Interface mutations in a minibinder against a bS18 acetyltransferase

The target is the [ribosomal protein bS18]-alanine N-acetyltransferase from Hyphomicrobiales, and the sequence used may represent a single domain.

Target sequence: MPLGLDDLDEAAEIHSEAFTQAWSGDEFASLLGQGGTFGFIVRAESGHKAVGVVLARLTVDEAEILTIAVDKSVRGKGIGRLLMDNVLQYLHAERAASLFLEVEETNAPALALYRKLRFEEVGRRPAYYAGADGTRKSALILKRNLRD

The starting minibinder has 94 residues: GEMKIDYEIRRENGSELYIKIRFKDGVMNVKVTIKKDGEEEESEVEIDLSDLKEIPPAKQAQLRRATIRFAIRPDLTPREIVEGVEETVRREIQ

Predicted starting complex, target first:
């Protein structure tokens, strides 16, 4: 279902469980109010608890995933794929040229999904902090050409 | 709070792009370097944001994504990328 203003507290709750630097409902509202911003929400049952959210933005013909989050209780059940399929269908209808996103290099499930969705690596964002075990982590920048 | 954003991108024309954004003590510095065929082009700007103690997480994420959107365009120079990022900061972060 398209993400609306009435969904934003639930979106923020899912986001806070998935990310250390969580976004508030007000931050979701601010982004959704910007031109070209759109999103989708998935619920476990009609009219019930939200279990997944994606927010994206299309600027002219280039699109980006702003965030994507799936509730822990339903991970591994194709919710992330469903969210991305809706984004790609929307972007196809809008004749977008490309979609890009960032993903941590250690997020193997997300990397596997994005590779199946024909995303390719075009860059990285190095991390300069050490993890609990002293290792450093980067985010990968992935891009999919939508007009091929 | 301090903020540090780095990007390393291999562009389709074979050039390598490096972006370094730093925020500390109310000042944001944006530096962009492109290396191609042994040559290097660079541009840098400082942005006075002295009214800000920190940049909110969603605004940091917004800045990261705007930066990439400029960076993946193979036709942009370091100056054009820096100016696009600066405009984004003044419009959306300030």
């Amino acid at each position: 279902m398209p993400l609306g203003l009435d969904d934003l507290d639930e979106a923020a709750e899912i986001h806070s469980e998935a990310f250390t630097q969580a976004w508030s409902g007000d931050e979701f509202a601010s982004l959704l109010g910007q031109g070209g911003t759109f999103g989708f929400i998935v619920r476990a049952e009609s009219g019930h608890k939200a279990v997944g959210v994606v927010l994206a933005r299309l600027t002219v013909d280039e699109a980006e995933i702003l965030t994507i989050a799936v509730d822990k209780s339903v991970r591994g059940k194709g919710i992330g794929r469903l969210l991305m399929d809706n984004v790609l269908q929307y972007l196809h209808a809008e004749r977008a040229a490309s979609l890009f996103l960032e993903v941590e290099e250690t997020n193997a499930p997300a990397l596997a999904l994005y590779r199946k969705l024909r995303f390719e690596e075009v860059g990285r964002r190095p991390a300069y902090y050490a993890g609990a075990d002293g290792t450093r982590k980067s985010a990968l920048i992935l891009k999919r050409n939508l007009r091929d | 709070g301090e903020m540090k954003i780095d990007y390393e991108i291999r562009r389709e024309n074979g050039s390598e792009l490096y972006i370094k954004i730093r925020f500390k003590d109310g000042v944001m510095n944006v530096k962009v370097t492109i290396k191609k065929d042994g040559e290097e082009e660079e541009s840098e700007v400082e942005i006075d944001l002295s009214d800000l103690k920190e940049i909110p997480p969603a605004k940091q994420a917004q800045l990261r994504r705007a930066t990439i959107r400029f960076a993946i365009r193979p036709d942009l120079t370091p100056r054009e990328i820096v100016e696009g990022v600066e405009e984004t900061v003044r419009r959306e972060i300030q």

The target site combines a hydrophobic sheet surface (Phe100, Val122, Ile141), an exposed strand edge (Val122 to Arg124), and a loop and helix carrying Trp23, Glu27 and Leu31. Charged residues, including Glu64, Glu102 and Arg125, lie alongside. The binder pairs its first strand with the exposed edge and lays its first helix across the rest. All structures and outcomes described here are computed, and none was measured.

Trial 1 makes Arg73Ser in the starting design, at a binder loop residue that only grazes target Glu62. The prediction is essentially unchanged. Serine is just as marginal a contact, and the salt bridge from binder Arg69 to target Glu64 disappears at no evident cost. The mutation is not kept.

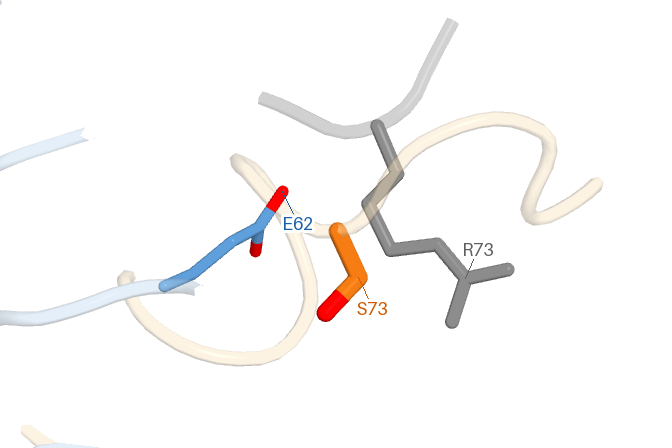
Arg73Ser beside target Glu62, with the old side chain in gray, the new one in orange and the target in blue. Each close-up shows one of several predicted models, with close polar atoms joined by dashes; the text follows the consensus of the predictions, so the two can differ.

Trial 2 tests Ala58Thr in the binder's first helix, where alanine rests against target Trp23 and Glu27. The computed effect is neutral. Threonine only brushes Glu27, and hydrogen bonds from binder Gln62 and Arg65 are lost, while binder Glu8 gains contact with target Arg124. The branched side chain seems tolerated without fitting better, and alanine stays.

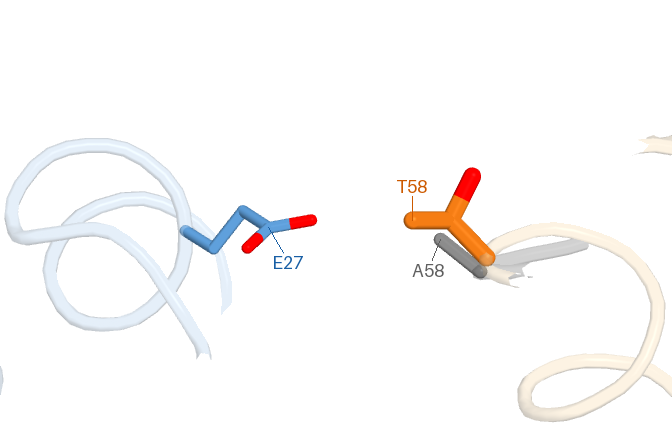
Ala58Thr near target Glu27, with the old binder laid onto the new pose.

Trial 3, Lys4Glu, reverses the charge of a residue in the binder's first strand that lies against target Tyr128. No gain or loss is predicted. Glutamate makes only a glancing contact with target Tyr129, suggesting that the Tyr128 contact matters little. The starting design stands.

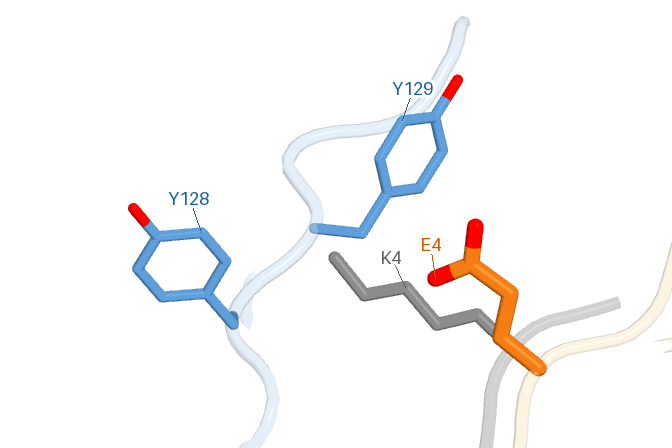
Lys4Glu with target Tyr128 and Tyr129.

Trial 4 makes Glu8Val in the same strand. Glutamate touches target Pro126, and its backbone hydrogen bonds to that of target Arg124. The predicted effect is negligible, and the mutation is not carried forward. Valine keeps both interactions, although binder Lys4, Asp6 and Arg64 lose packing. Since valine suits a strand, the backbone pairing probably matters more here than the charge.

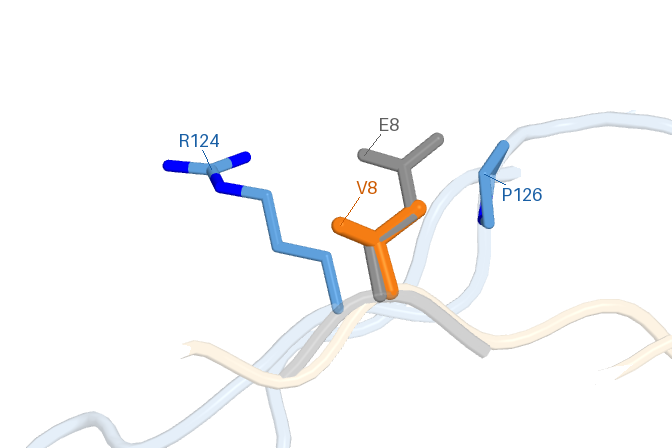
Glu8Val with target Arg124 and Pro126.

Trial 5 applies Glu8Met/Ile9Arg, changing that paired residue and its neighbor, which sits against target Ile141. The result is a large predicted loss. The binder cannot be placed reliably, so no new contacts can be described. A charge facing hydrophobic Ile141 is a plausible cause, but this trial does not separate the mutations. Both are dropped.

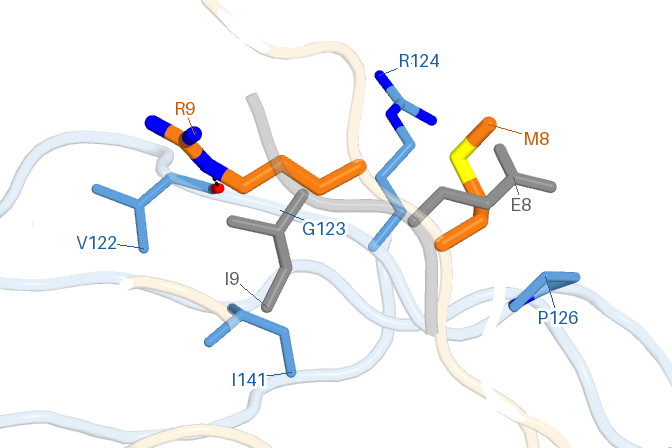
Glu8Met/Ile9Arg with target Val122, Gly123, Arg124, Pro126 and Ile141.

Trial 6 applies Leu17Val/Gln62Leu. Leu17, in the binder's second strand, has no consistent target contact, while Gln62, in its first helix, hydrogen bonds to target Gln34. The pair is computed to be strongly favorable and gives the best design so far. Val17 still makes no consistent contact, and Leu62 settles against target Leu31. Binder Arg64 and Arg65 gain salt bridges to target Glu102, and binder Glu92 now hydrogen bonds to Gln34. The hydrophobic contact between leucines is a likely contributor, though Val17 could act through the binder's own fold, and neither mutation is tested alone.

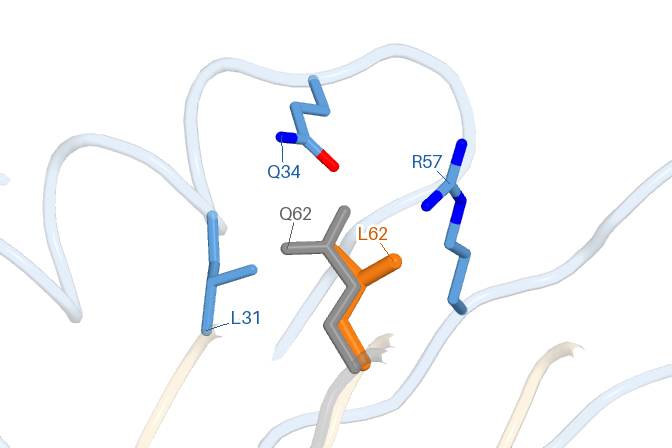
Gln62Leu with target Leu31, Gln34 and Arg57.

Trial 7 adds Arg69His/Ile72Val to that design, further along the helix. Arg69 contacts target Thr59 and Phe100 and forms a salt bridge with Glu64, while Ile72 touches target Phe100 and Lys143. The predicted effect is negative, and neither is kept. His69 retains Thr59 and hydrogen bonds to target Glu62 but gives up Phe100 and the salt bridge. Val72 reaches only Phe100, and binder Glu92 loses its hydrogen bond. The shorter side chains probably cover the sheet less well, and either could be responsible.

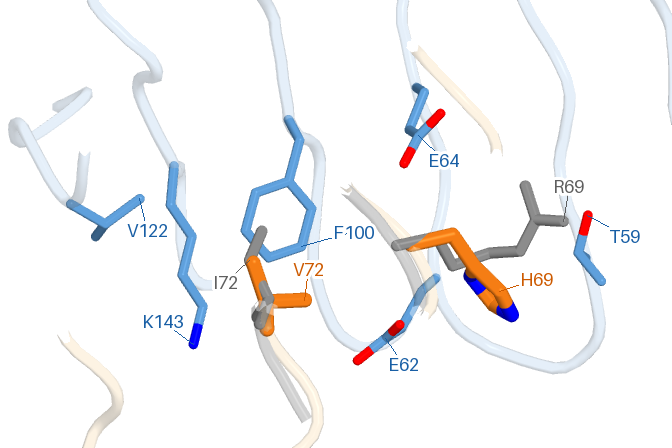
Arg69His/Ile72Val with target Thr59, Glu62, Glu64, Phe100, Val122 and Lys143.

Trial 8 makes Ile72Leu alone, again replacing the isoleucine that touches target Phe100 and Lys143. This brings a predicted gain, and Leu72 joins the best design so far. Leucine keeps Phe100 and exchanges Lys143 for target Val122, while binder Arg64 loses its salt bridge to target Glu102. Leucine is the same size as isoleucine but branches further from the backbone, which may fit this hydrophobic patch better. It also tends to favor a helix.

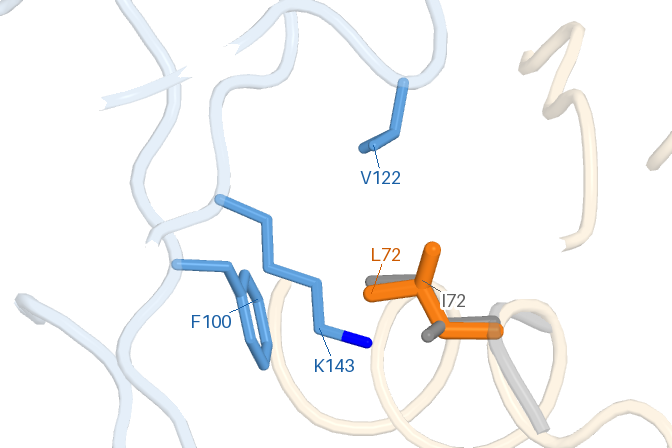
Ile72Leu with target Phe100, Val122 and Lys143.

Trial 9 tests Glu8Pro. The glutamate now lies against target Arg124 and Pro126 and retains its backbone bond to Arg124. The mutation is computed to be strongly unfavorable and is discarded. Proline keeps only the Pro126 contact, and packing is lost as far away as binder Leu62 and Ile68, although Arg64 and Arg69 gain salt bridges. Proline has no amide hydrogen and restricts the backbone, so it probably disrupts the strand pairing that valine preserves.

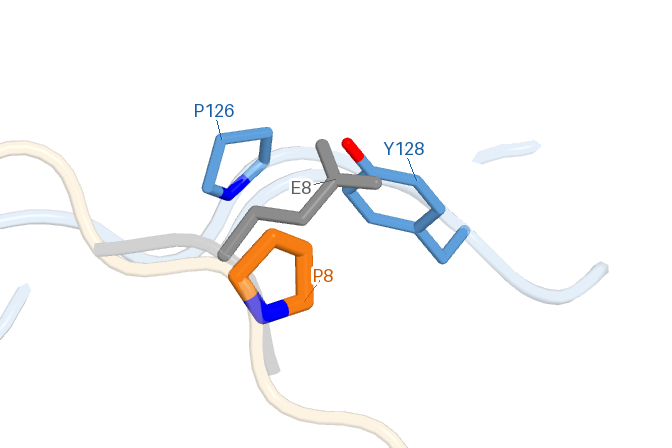
Glu8Pro with target Pro126 and Tyr128, the old binder superimposed on the new pose.

Trial 10 makes Pro56Ala at a binder loop residue that skims target Glu27. The prediction stays about level. Alanine touches Glu27 just as lightly, as might be expected at the rim of an interface, and proline is retained.

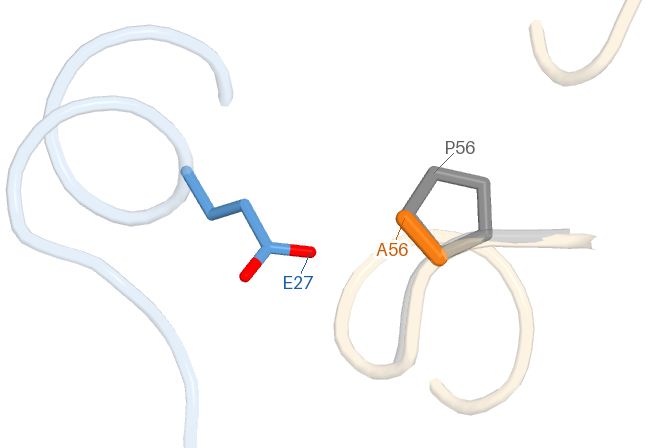
Pro56Ala beside target Glu27.

Trial 11, Leu72Val, changes the helix residue in contact with target Phe100 and Val122. A large predicted loss follows, so leucine stays. Valine holds Phe100 but no longer reaches Val122, and binder Arg69 also comes away from Phe100. Valine is likely too short for the patch, and it is less suited to a helix.

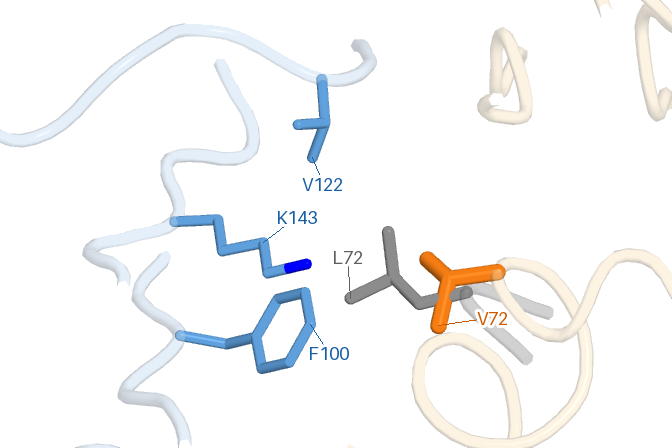
Leu72Val with target Phe100, Val122 and Lys143.

Trial 12 tries Leu72Phe against the same target pair, Phe100 and Val122. The predicted effect is strongly negative, and the mutation is set aside. The ring touches both and extends to target Ile141, but binder Ile9 loses Ile141 and binder Arg69 loses Phe100. Phenylalanine appears to crowd out its neighbors, so wider contact by one residue need not improve the interface.

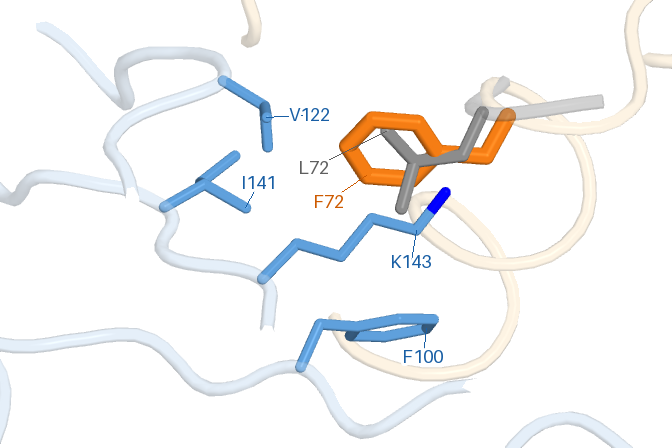
Leu72Phe with target Phe100, Val122, Ile141 and Lys143.

Trial 13 makes Ile9Lys, where the binder's first strand meets target Ile141. It is computed to be highly unfavorable and is not kept. Lysine finds no lasting contact, and the binder shifts. Its Lys4 and Tyr7 lose interactions, while new ones form at Pro56, Arg65 and Ile68. Ile9 probably anchors the strand on a surface that cannot accommodate a charge, which would also fit the result with arginine in trial 5.

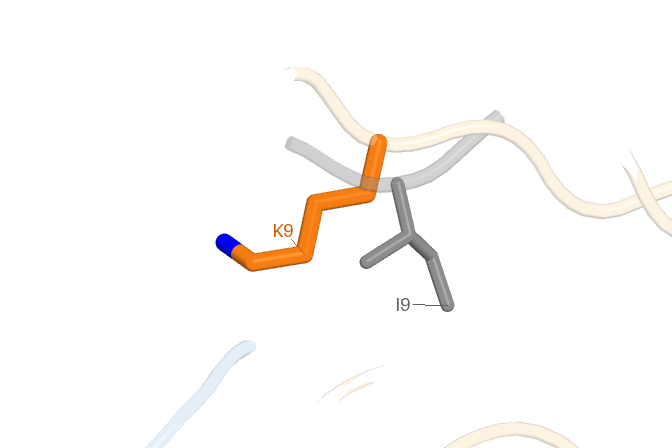
Ile9Lys, with the old binder laid onto the new pose.

Trial 14 tests Ala61Tyr, at a helix position that sits against target Trp23. The outcome is a large predicted loss, and alanine remains. Tyrosine keeps Trp23, reaches target Leu66 and hydrogen bonds to its backbone, while binder Ala58 loses a backbone hydrogen bond to target Glu27. These contacts do not readily explain the size of the loss, though the bulky ring may keep the helix from seating well.

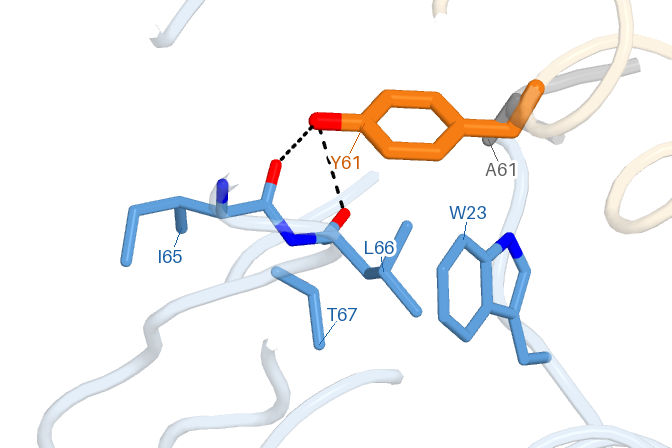
Ala61Tyr with target Trp23, Ile65, Leu66 and Thr67.

Trial 15 makes Arg65Ala in the middle of the binder's first helix. On the target, this arginine contacts Glu64 and Leu66, hydrogen bonds to the Ile65 backbone and forms a salt bridge with Glu102. The predicted effect is strongly positive, making this the best design so far. Alanine touches only target Glu64, but binder Arg64 regains its salt bridge to Glu102, binder Arg10 pairs with target Glu121, and binder Asp6 meets target Pro126. Removing a long, charged side chain may relieve crowding and competition for Glu102, outweighing the contacts it made.

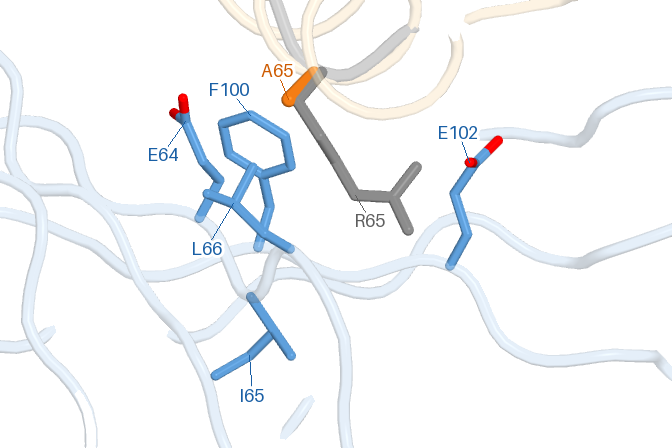
Arg65Ala with target Glu64, Ile65, Leu66, Phe100 and Glu102.

Trial 16 makes Pro56Leu, at the loop proline that lightly touches target Glu27. The computed result is about the same, so the mutation is not adopted. Leucine makes fuller contact with Glu27, but a hydrophobic side chain against a charged rim residue probably offers little.

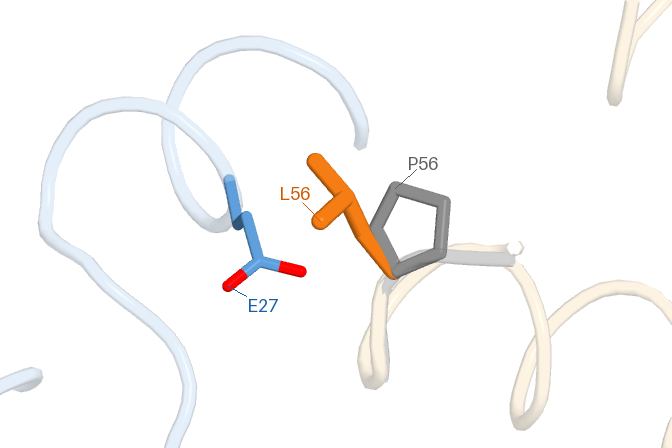
Pro56Leu beside target Glu27.

The best design overall comes from trial 15 and carries Leu17Val/Gln62Leu/Arg65Ala/Ile72Leu. It shows a large predicted gain over the start, and its interface is modelled with confidence.

Final sequence: GEMKIDYEIRRENGSEVYIKIRFKDGVMNVKVTIKKDGEEEESEVEIDLSDLKEIPPAKQALLRAATIRFALRPDLTPREIVEGVEETVRREIQ

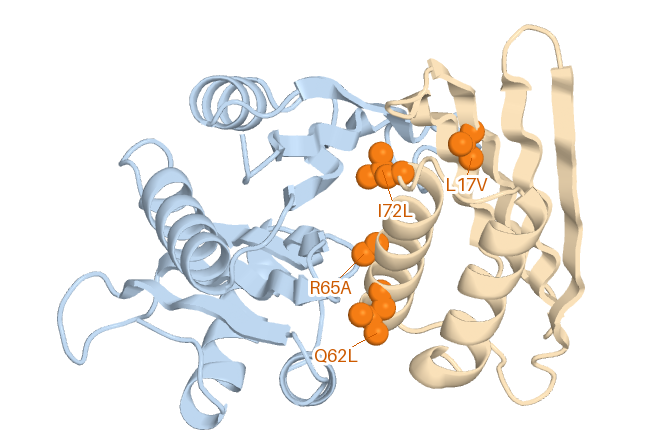
The final complex, with the target in pale blue, the binder in pale orange and side chains that differ from the start as orange spheres.

Against this target, the predictions favor a binder strand paired through the backbones of positions 8 and 10 with target Arg124 and Val122. Position 8 accepts glutamate or valine, but proline should be avoided. Position 9 is best left as a hydrophobic isoleucine against target Ile141, with no positive charge. Binder Tyr7 and Ile68 also contact Ile141, though neither is varied here.

Along the binder helix, the predictions favor leucine at 72 against target Phe100 and Val122, ahead of isoleucine and well ahead of smaller valine or larger phenylalanine. They prefer small side chains at 61 and 65, with alanine over tyrosine and arginine respectively, even though the larger residues make more contacts. Leucine at 62 against target Leu31 and arginine at 69 near target Glu64 are supported only by paired mutations. The substitutions tried at binder positions 4, 56, 58 and 73 make little computed difference, and added salt bridges accompany both gains and losses. The features most worth preserving for predicted binding are the paired strand, closely fitted hydrophobic side chains at 9 and 72, and little bulk at 61 and 65.